User: How does this starting nanobody sit on its target, a DUF4259 domain-containing protein from unclassified Bacteroidota?

Target: MTNSTFSNFESETTATFTEDLIVNGYGLIAIALETIIDDAENADIISCEEALLSSEIIAAATGNPAHDFPGDLLEWMHTHIPQGSAEHANLLEMREKAADAIDNIVTNSELRELWEDTNSFSEWFDAQVALQKRILE

Starting nanobody: QVQLVESGGGLVQAGGSLRLSCAASGFTSEIRAMYWYRQAPGKEREWVAAIFWKNGFIEYADSVKGRFTISRDNAKNTVYLQMNSLKPEDTAVYYCYVTYTKPYWGQGTQVTVSA

Predicted complex (target, then binder):
């Protein structure tokens, strides 16, 4: 039961990041991941959340979306990152970068610091490991 | 040729100790992290401990903190799990899990803790 209650999509960042993707395009996914890879220890909570949301999009692109993946984001992906497109292939090439970003977030980030002092830390941590698994499968 | 070889499982009385090993081979570059998971009969697989290669970071599930210790031998790509003060609820198949270019699981080793 405990792992089933965690969702990267429950933060307020989900709505704002989705809006940014619609306006600015899927290139924001690479930027979100590179922000964490370049400087995870100085990245703020929102940047970490954007990288995790970007990682969820990449997991969905591999065929492994979260059970609670938002319908509007799926529709956006179907329109702008259709299977067989160059955009879809570019996301699949980012799987290792997403895995690296997740590692940085769970070990050394402001978002980790937020969660480590809660009763939900173990569930949060394992959810991110499970996300990484879905990306690499 | 990627291979994970677990060893060290067995039957032990409550309060006893076991040391598990997971040896990893066939990787062409540095692995990201090694994890121990366990699965009791009829239950979902649960995370137990993690060790990260690049920064040496170590983390434990709340249920095992203070009783279990994860460590590694960098020269051998081998991870150990020292399990002390074992309880019957620790009875499970213990799996080594490695993240690299994709996920790799070991075959598991049985730990049985009798009352």
């Amino acid at each position: 039961m405990t792992n089933s209650t965690f969702s990267n999509f429950e933060s307020e960042t989900t709505a704002t990041f989705t809006e940014d993707l619609i306006v600015n395009g899927y290139g924001l996914i690479a930027i979100a991941l590179e922000t964490i890879i370049d400087d995870a220890e100085n990245a703020d909570i929102i940047s970490c959340e954007e990288a995790l949301l970007s990682s969820e999009i990449i997991a969905a692109a591999t065929g492994n979306p979260a059970h609670d993946f938002p319908g509007d984001l799926l529709e956006w992906m179907h329109t702008h990152i259709p299977q067989g497109s160059a955009e879809h292939a570019n996301l699949l090439e980012m799987r290792e970068k997403a895995a690296d970003a997740i590692d940085n977030i769970v070990t050394n980030s402001e978002l980790r610091e937020l969660w480590e002092d809660t009763n939900s830390f173990s569930e949060w941590f394992d959810a991110q490991v499970a996300l990484q698994k879905r990306i690499l499968e | 040729q990627v291979q994970l070889v677990e060893s060290g499982g067995g039957l032990v009385q409550a309060g006893g100790s076991l040391r598990l090993s997971c040896a990893a081979s066939g990787f062409t570059s540095e692995i990201r992290a090694m994890y121990w998971y366990r699965q009791a009969p009829g239950k979902e697989r649960e995370w137990v401990a993690a060790i990260f290669w690049k920064n040496g970071f170590i983390e434990y599930a709340d249920s095992v903190k203070g009783r279990f210790t994860i460590s590694r031998d960098n020269a051998k790509n081998t991870v150990y799990l020292q399990m002390n003060s074992l309880k019957p609820e620790d009875t499970a198949v213990y799996y080594c899990y490695v993240t690299y270019t994709k996920p790799y699981w070991g075959q598991g080793t049985q730990v049985t803790v009798s009352a």

Model: It lies across a largely helical surface. Binder W47, A50 and F52 gather around target F125, while binder Y35 meets target V129. Salt bridges join binder R32 to target D100 and D103, and binder E59 to target R112. All structures and outcomes here are computed predictions, not laboratory measurements.

User: What does the binder substitution F57L do?

Model: It underperforms in silico, so the starting design remains the incumbent, the best so far. In CDR2, phenylalanine reaches target T107 and R112, whereas leucine reaches only T107. Binder F52 also loses contact with target D103.

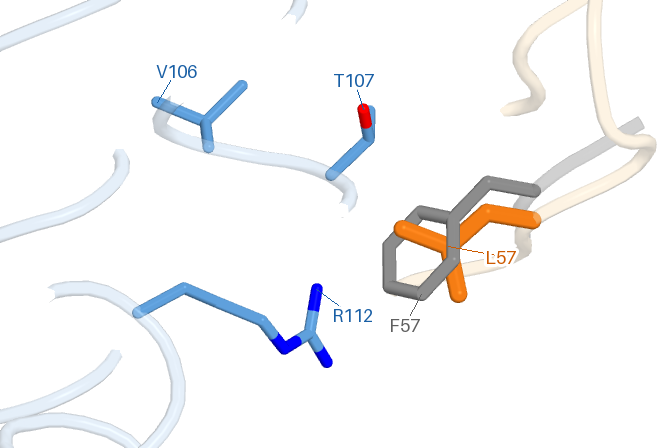
F57L beside target V106, T107 and R112, with the old side chain gray, the new one orange and target residues blue. Only one of the repeated predictions is pictured each time, with dashes for its possible hydrogen bonds; the text counts only contacts that most of the models share.

User: What about Y35E in CDR1?

Model: Predicted affinity falls sharply. Tyrosine rests against target V129, and the variant has no reliable placement. A charge may be poorly suited to that nonpolar neighbor.

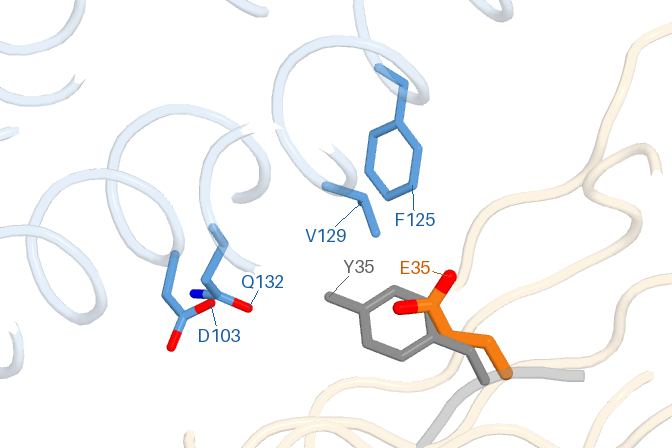
Y35E with target D103, F125, V129 and Q132.

User: And Y97Q in CDR3?

Model: Predicted affinity rises sharply, making this variant the incumbent. Tyrosine only grazes target V129 and K133, while glutamine lies against K133 and hydrogen-bonds to it. Binder Y37 gains packing against that lysine too. An amide accepting a hydrogen bond from lysine plausibly contributes.

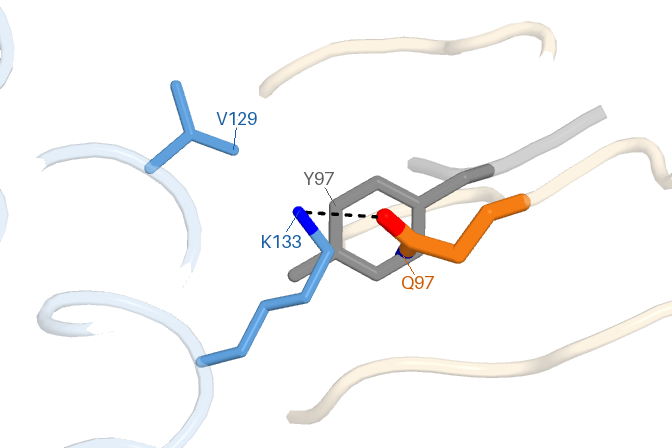
Y97Q with target V129 and K133.

User: How does P103V in CDR3 fare?

Model: It is predicted to be deleterious and is dropped. Proline touches target K133, L136 and E137, but valine misses E137. Binder Y37 loses its hold on target K133, and binder R32 its salt bridge to target D103. New contacts from binder W47 and T101 apparently fail to compensate.

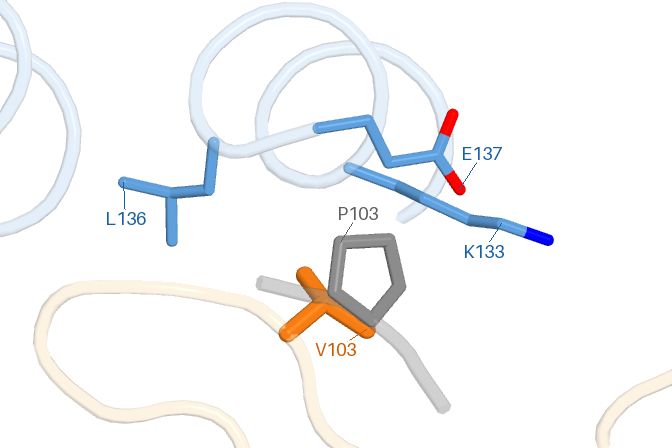
P103V with target K133, L136 and E137.

User: What happens with Y100S in the same loop?

Model: It outperforms the incumbent in silico and is carried forward with Y97Q. Both side chains merely brush target L136, so the contacts do not explain the gain.

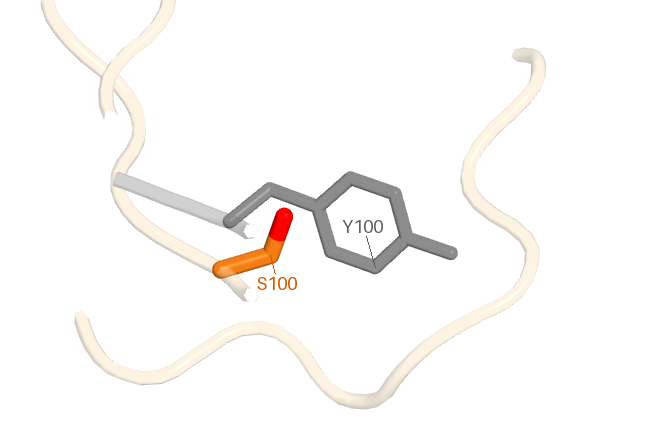
Y100S, with no target residue near enough to be drawn.

User: What does Y35E do on this background?

Model: Predicted affinity is lower, and Y35 stays. Glutamate forms a salt bridge with target K133 but gives up target V129, and binder A50 loses target F125. The new charge pair seems a poor trade for that nonpolar packing.

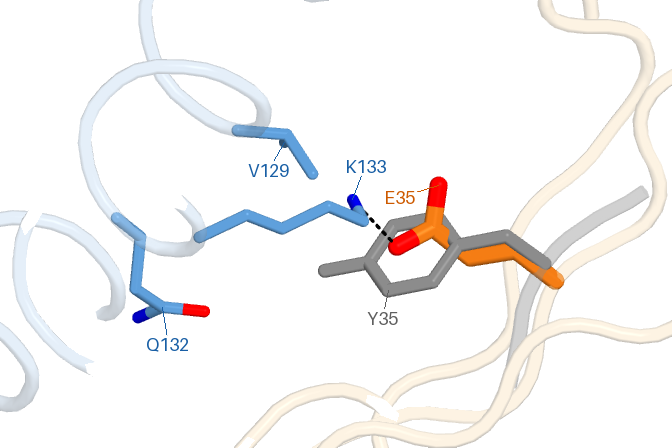
Y35E with target V129, Q132 and K133.

User: How about R32H together with F57L?

Model: The pair is predicted to destabilize the complex greatly. In the incumbent, CDR1's R32 forms salt bridges with target E96, D100 and D103, while binder F57 meets target T107 and R112. The variant cannot be placed with confidence. Histidine, shorter and mostly uncharged, probably suits the acidic patch poorly, though the two effects are not separated here.

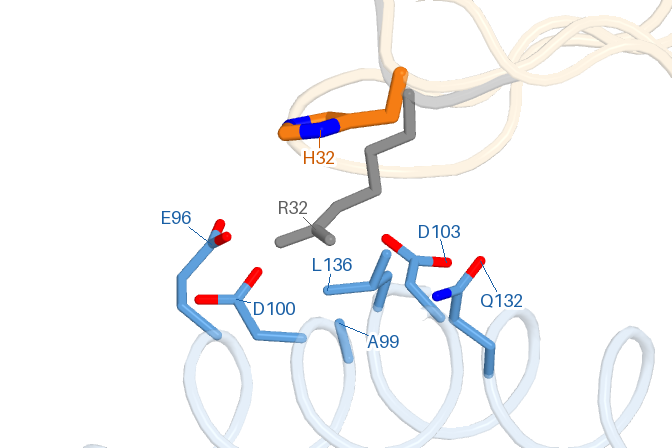
R32H, laid onto the earlier design's pose, with target E96, A99, D100 and D103.

User: And Y35F?

Model: It underperforms in silico. The ring still meets target V129, and binder N55 gains a hydrogen bond to target T107, but a backbone hydrogen bond between binder D62 and target S122 disappears. The tyrosine hydroxyl seems useful, although no direct contact shows why.

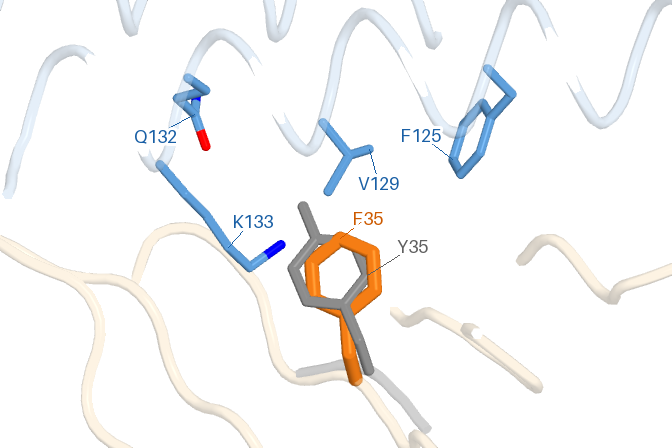
Y35F with target F125, V129, Q132 and K133.

User: What comes of combining F52Y and P103S?

Model: Predicted affinity is far lower, with no dependable binding geometry. The incumbent's F52, in CDR2, nestles against target V106, T107 and F125, and its P103 against target K133, L136 and E137. Added polarity could disturb either patch, so neither substitution takes the blame alone.

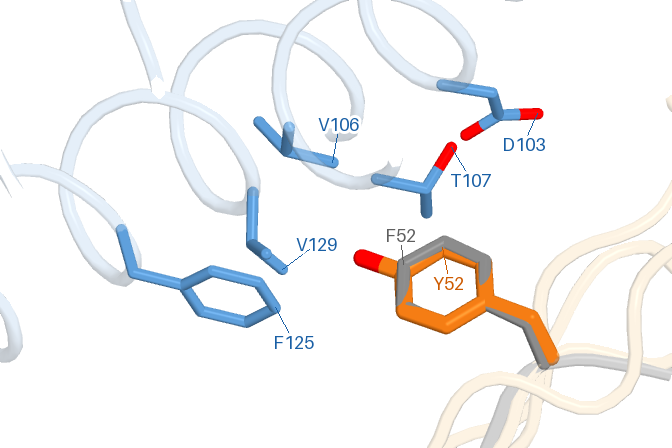
F52Y with target D103, V106, T107, F125 and V129.

User: What about F57V with Q97Y?

Model: Together they are predicted to be beneficial, and this variant becomes the incumbent. Valine keeps target T107 but loses R112. The restored tyrosine gives up the hydrogen bond to target K133, as does binder Y37, yet now lies against target M1, V129 and K133. Binder Y35 gains target F125, binder Y37 gains target M1, and binder N55 hydrogen-bonds to target T107. Broader packing may outweigh the losses, but neither substitution can be credited separately.

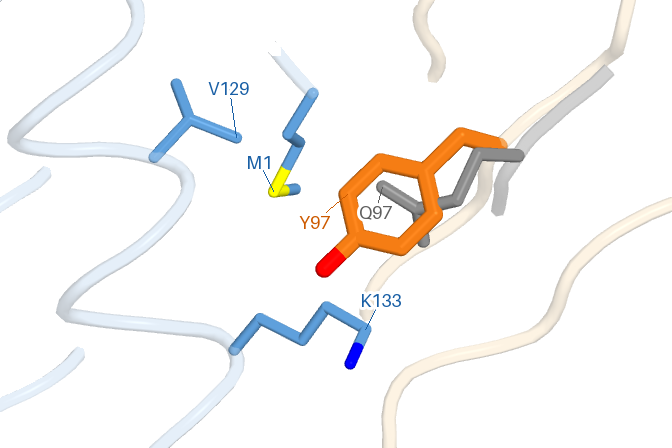
Q97Y with target M1, V129 and K133.

User: And V57T with Y97H?

Model: This variant underperforms by a wide margin in silico. Threonine still touches target T107, but histidine keeps only target K133, losing M1 and V129. Binder Y37 and W105 also part from target M1. Weaker packing around that methionine is a plausible cause, though threonine's polarity may contribute.

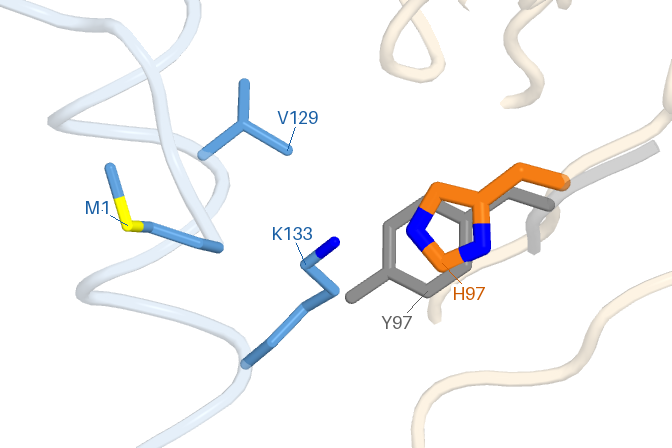
Y97H with target M1, V129 and K133.

User: What does A50F in CDR2 do?

Model: It is predicted to be strongly deleterious. Phenylalanine keeps alanine's contact with target F125 and adds T107, but the nanobody shifts. Binder R32, Y35 and Y37 lose target E96, F125 and M1, respectively. The ring probably needs more room than the original fit allows.

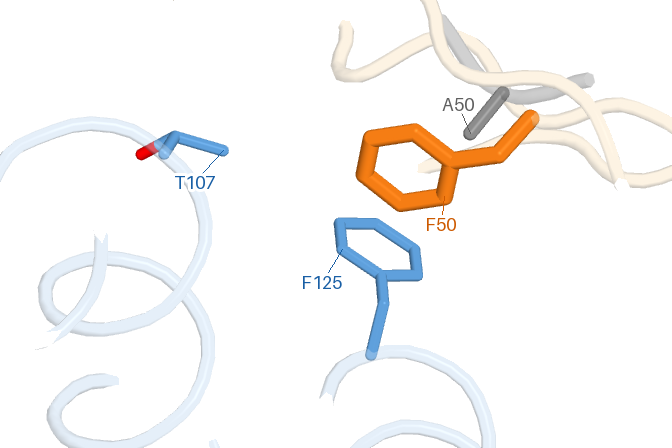
A50F with target T107 and F125.

User: How does F52V fare?

Model: Predicted affinity falls steeply. Phenylalanine spans target D103, V106, T107 and F125, and with valine the nanobody's position is uncertain. The smaller side chain likely cannot fill that space.

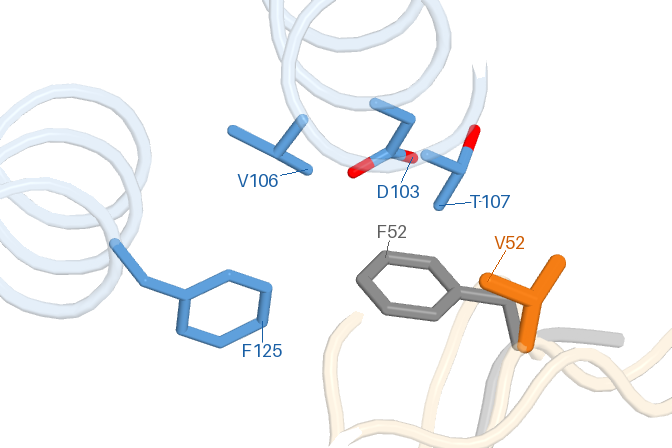
F52V, laid onto the earlier design's pose, with target D103, V106, T107 and F125.

User: What about R32Y?

Model: It is predicted to destabilize the complex severely, and no trustworthy arrangement emerges. Arginine pairs with target E96, D100 and D103 and leans on A99. Neutral tyrosine cannot form those salt bridges, which suggests that the positive charge matters.

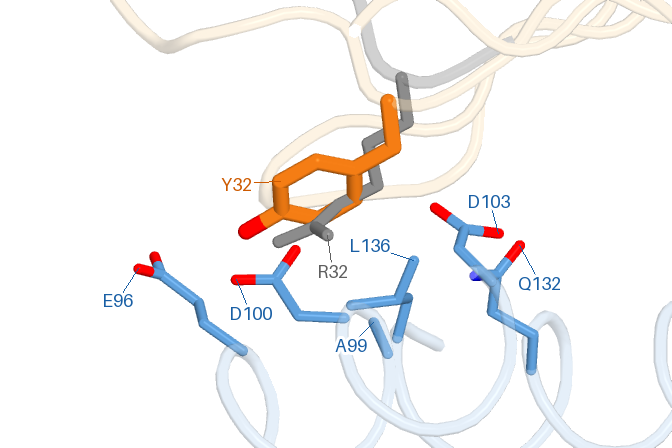
R32Y with target E96, A99, D100 and D103.

User: And R32S with Y97L?

Model: Predicted affinity is much lower, and the binding geometry is unresolved. Serine lacks arginine's reach and charge at the acidic patch, while leucine replaces the ring lying against target M1, V129 and K133. Either or both could be responsible, and the incumbent stands.

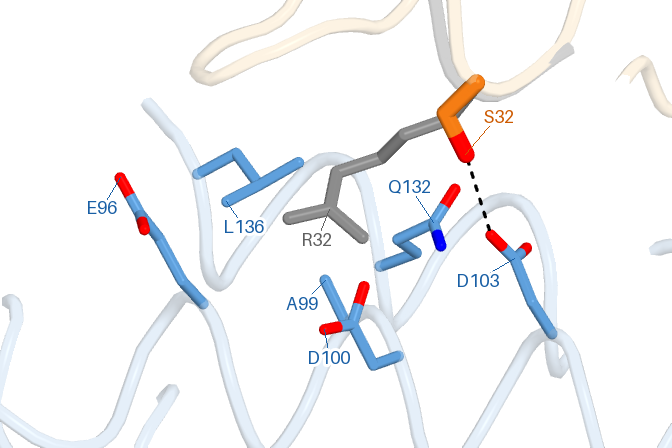
R32S with target E96, A99, D100 and D103.

User: Which design is best overall?

Model: The variant carrying F57V and Y100S, with position 97 back to tyrosine. Its predicted affinity is far higher than the starting design's, and its interface is modelled with confidence.

Final nanobody: QVQLVESGGGLVQAGGSLRLSCAASGFTSEIRAMYWYRQAPGKEREWVAAIFWKNGVIEYADSVKGRFTISRDNAKNTVYLQMNSLKPEDTAVYYCYVTSTKPYWGQGTQVTVSA

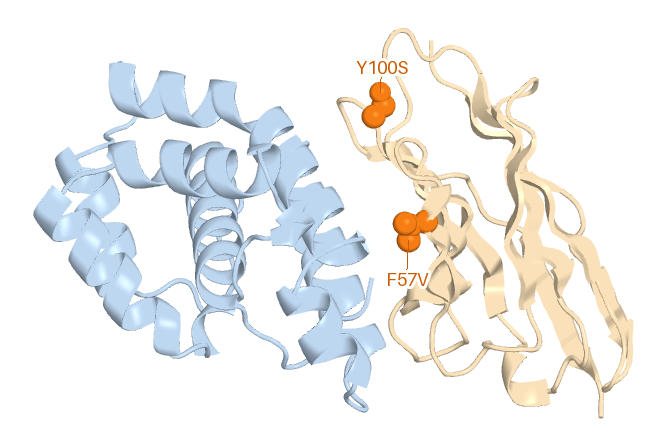
The final complex, with the target pale blue, the binder pale orange and the F57V and Y100S side chains as orange spheres.

User: What does this target want from a binder?

Model: The predictions favor arginine at binder position 32, facing the acidic target E96, D100 and D103. Around target F125 and V129, they favor a snug, largely nonpolar binder surface: phenylalanine at 52, a small alanine at 50 and tyrosine at 35. Proline is preferred at binder 103, beside target L136 and E137.

Binder 57 and 97 are best judged together. Glutamine at 97 is favored alongside F57, yet valine with tyrosine outperforms that pairing in silico. Serine is favored over tyrosine at binder 100, for unclear reasons. Binder Y37, W47 and E59 meet target D126, F125 and R112, respectively, and binder E44 and R45 hydrogen-bond to the target's N-terminus, though no variant tests these residues.

At the binder's key positions, the predictions argue against removing the charge at 32, adding bulk at 50, shrinking 52 or making 35 acidic, even when a new contact appears in exchange.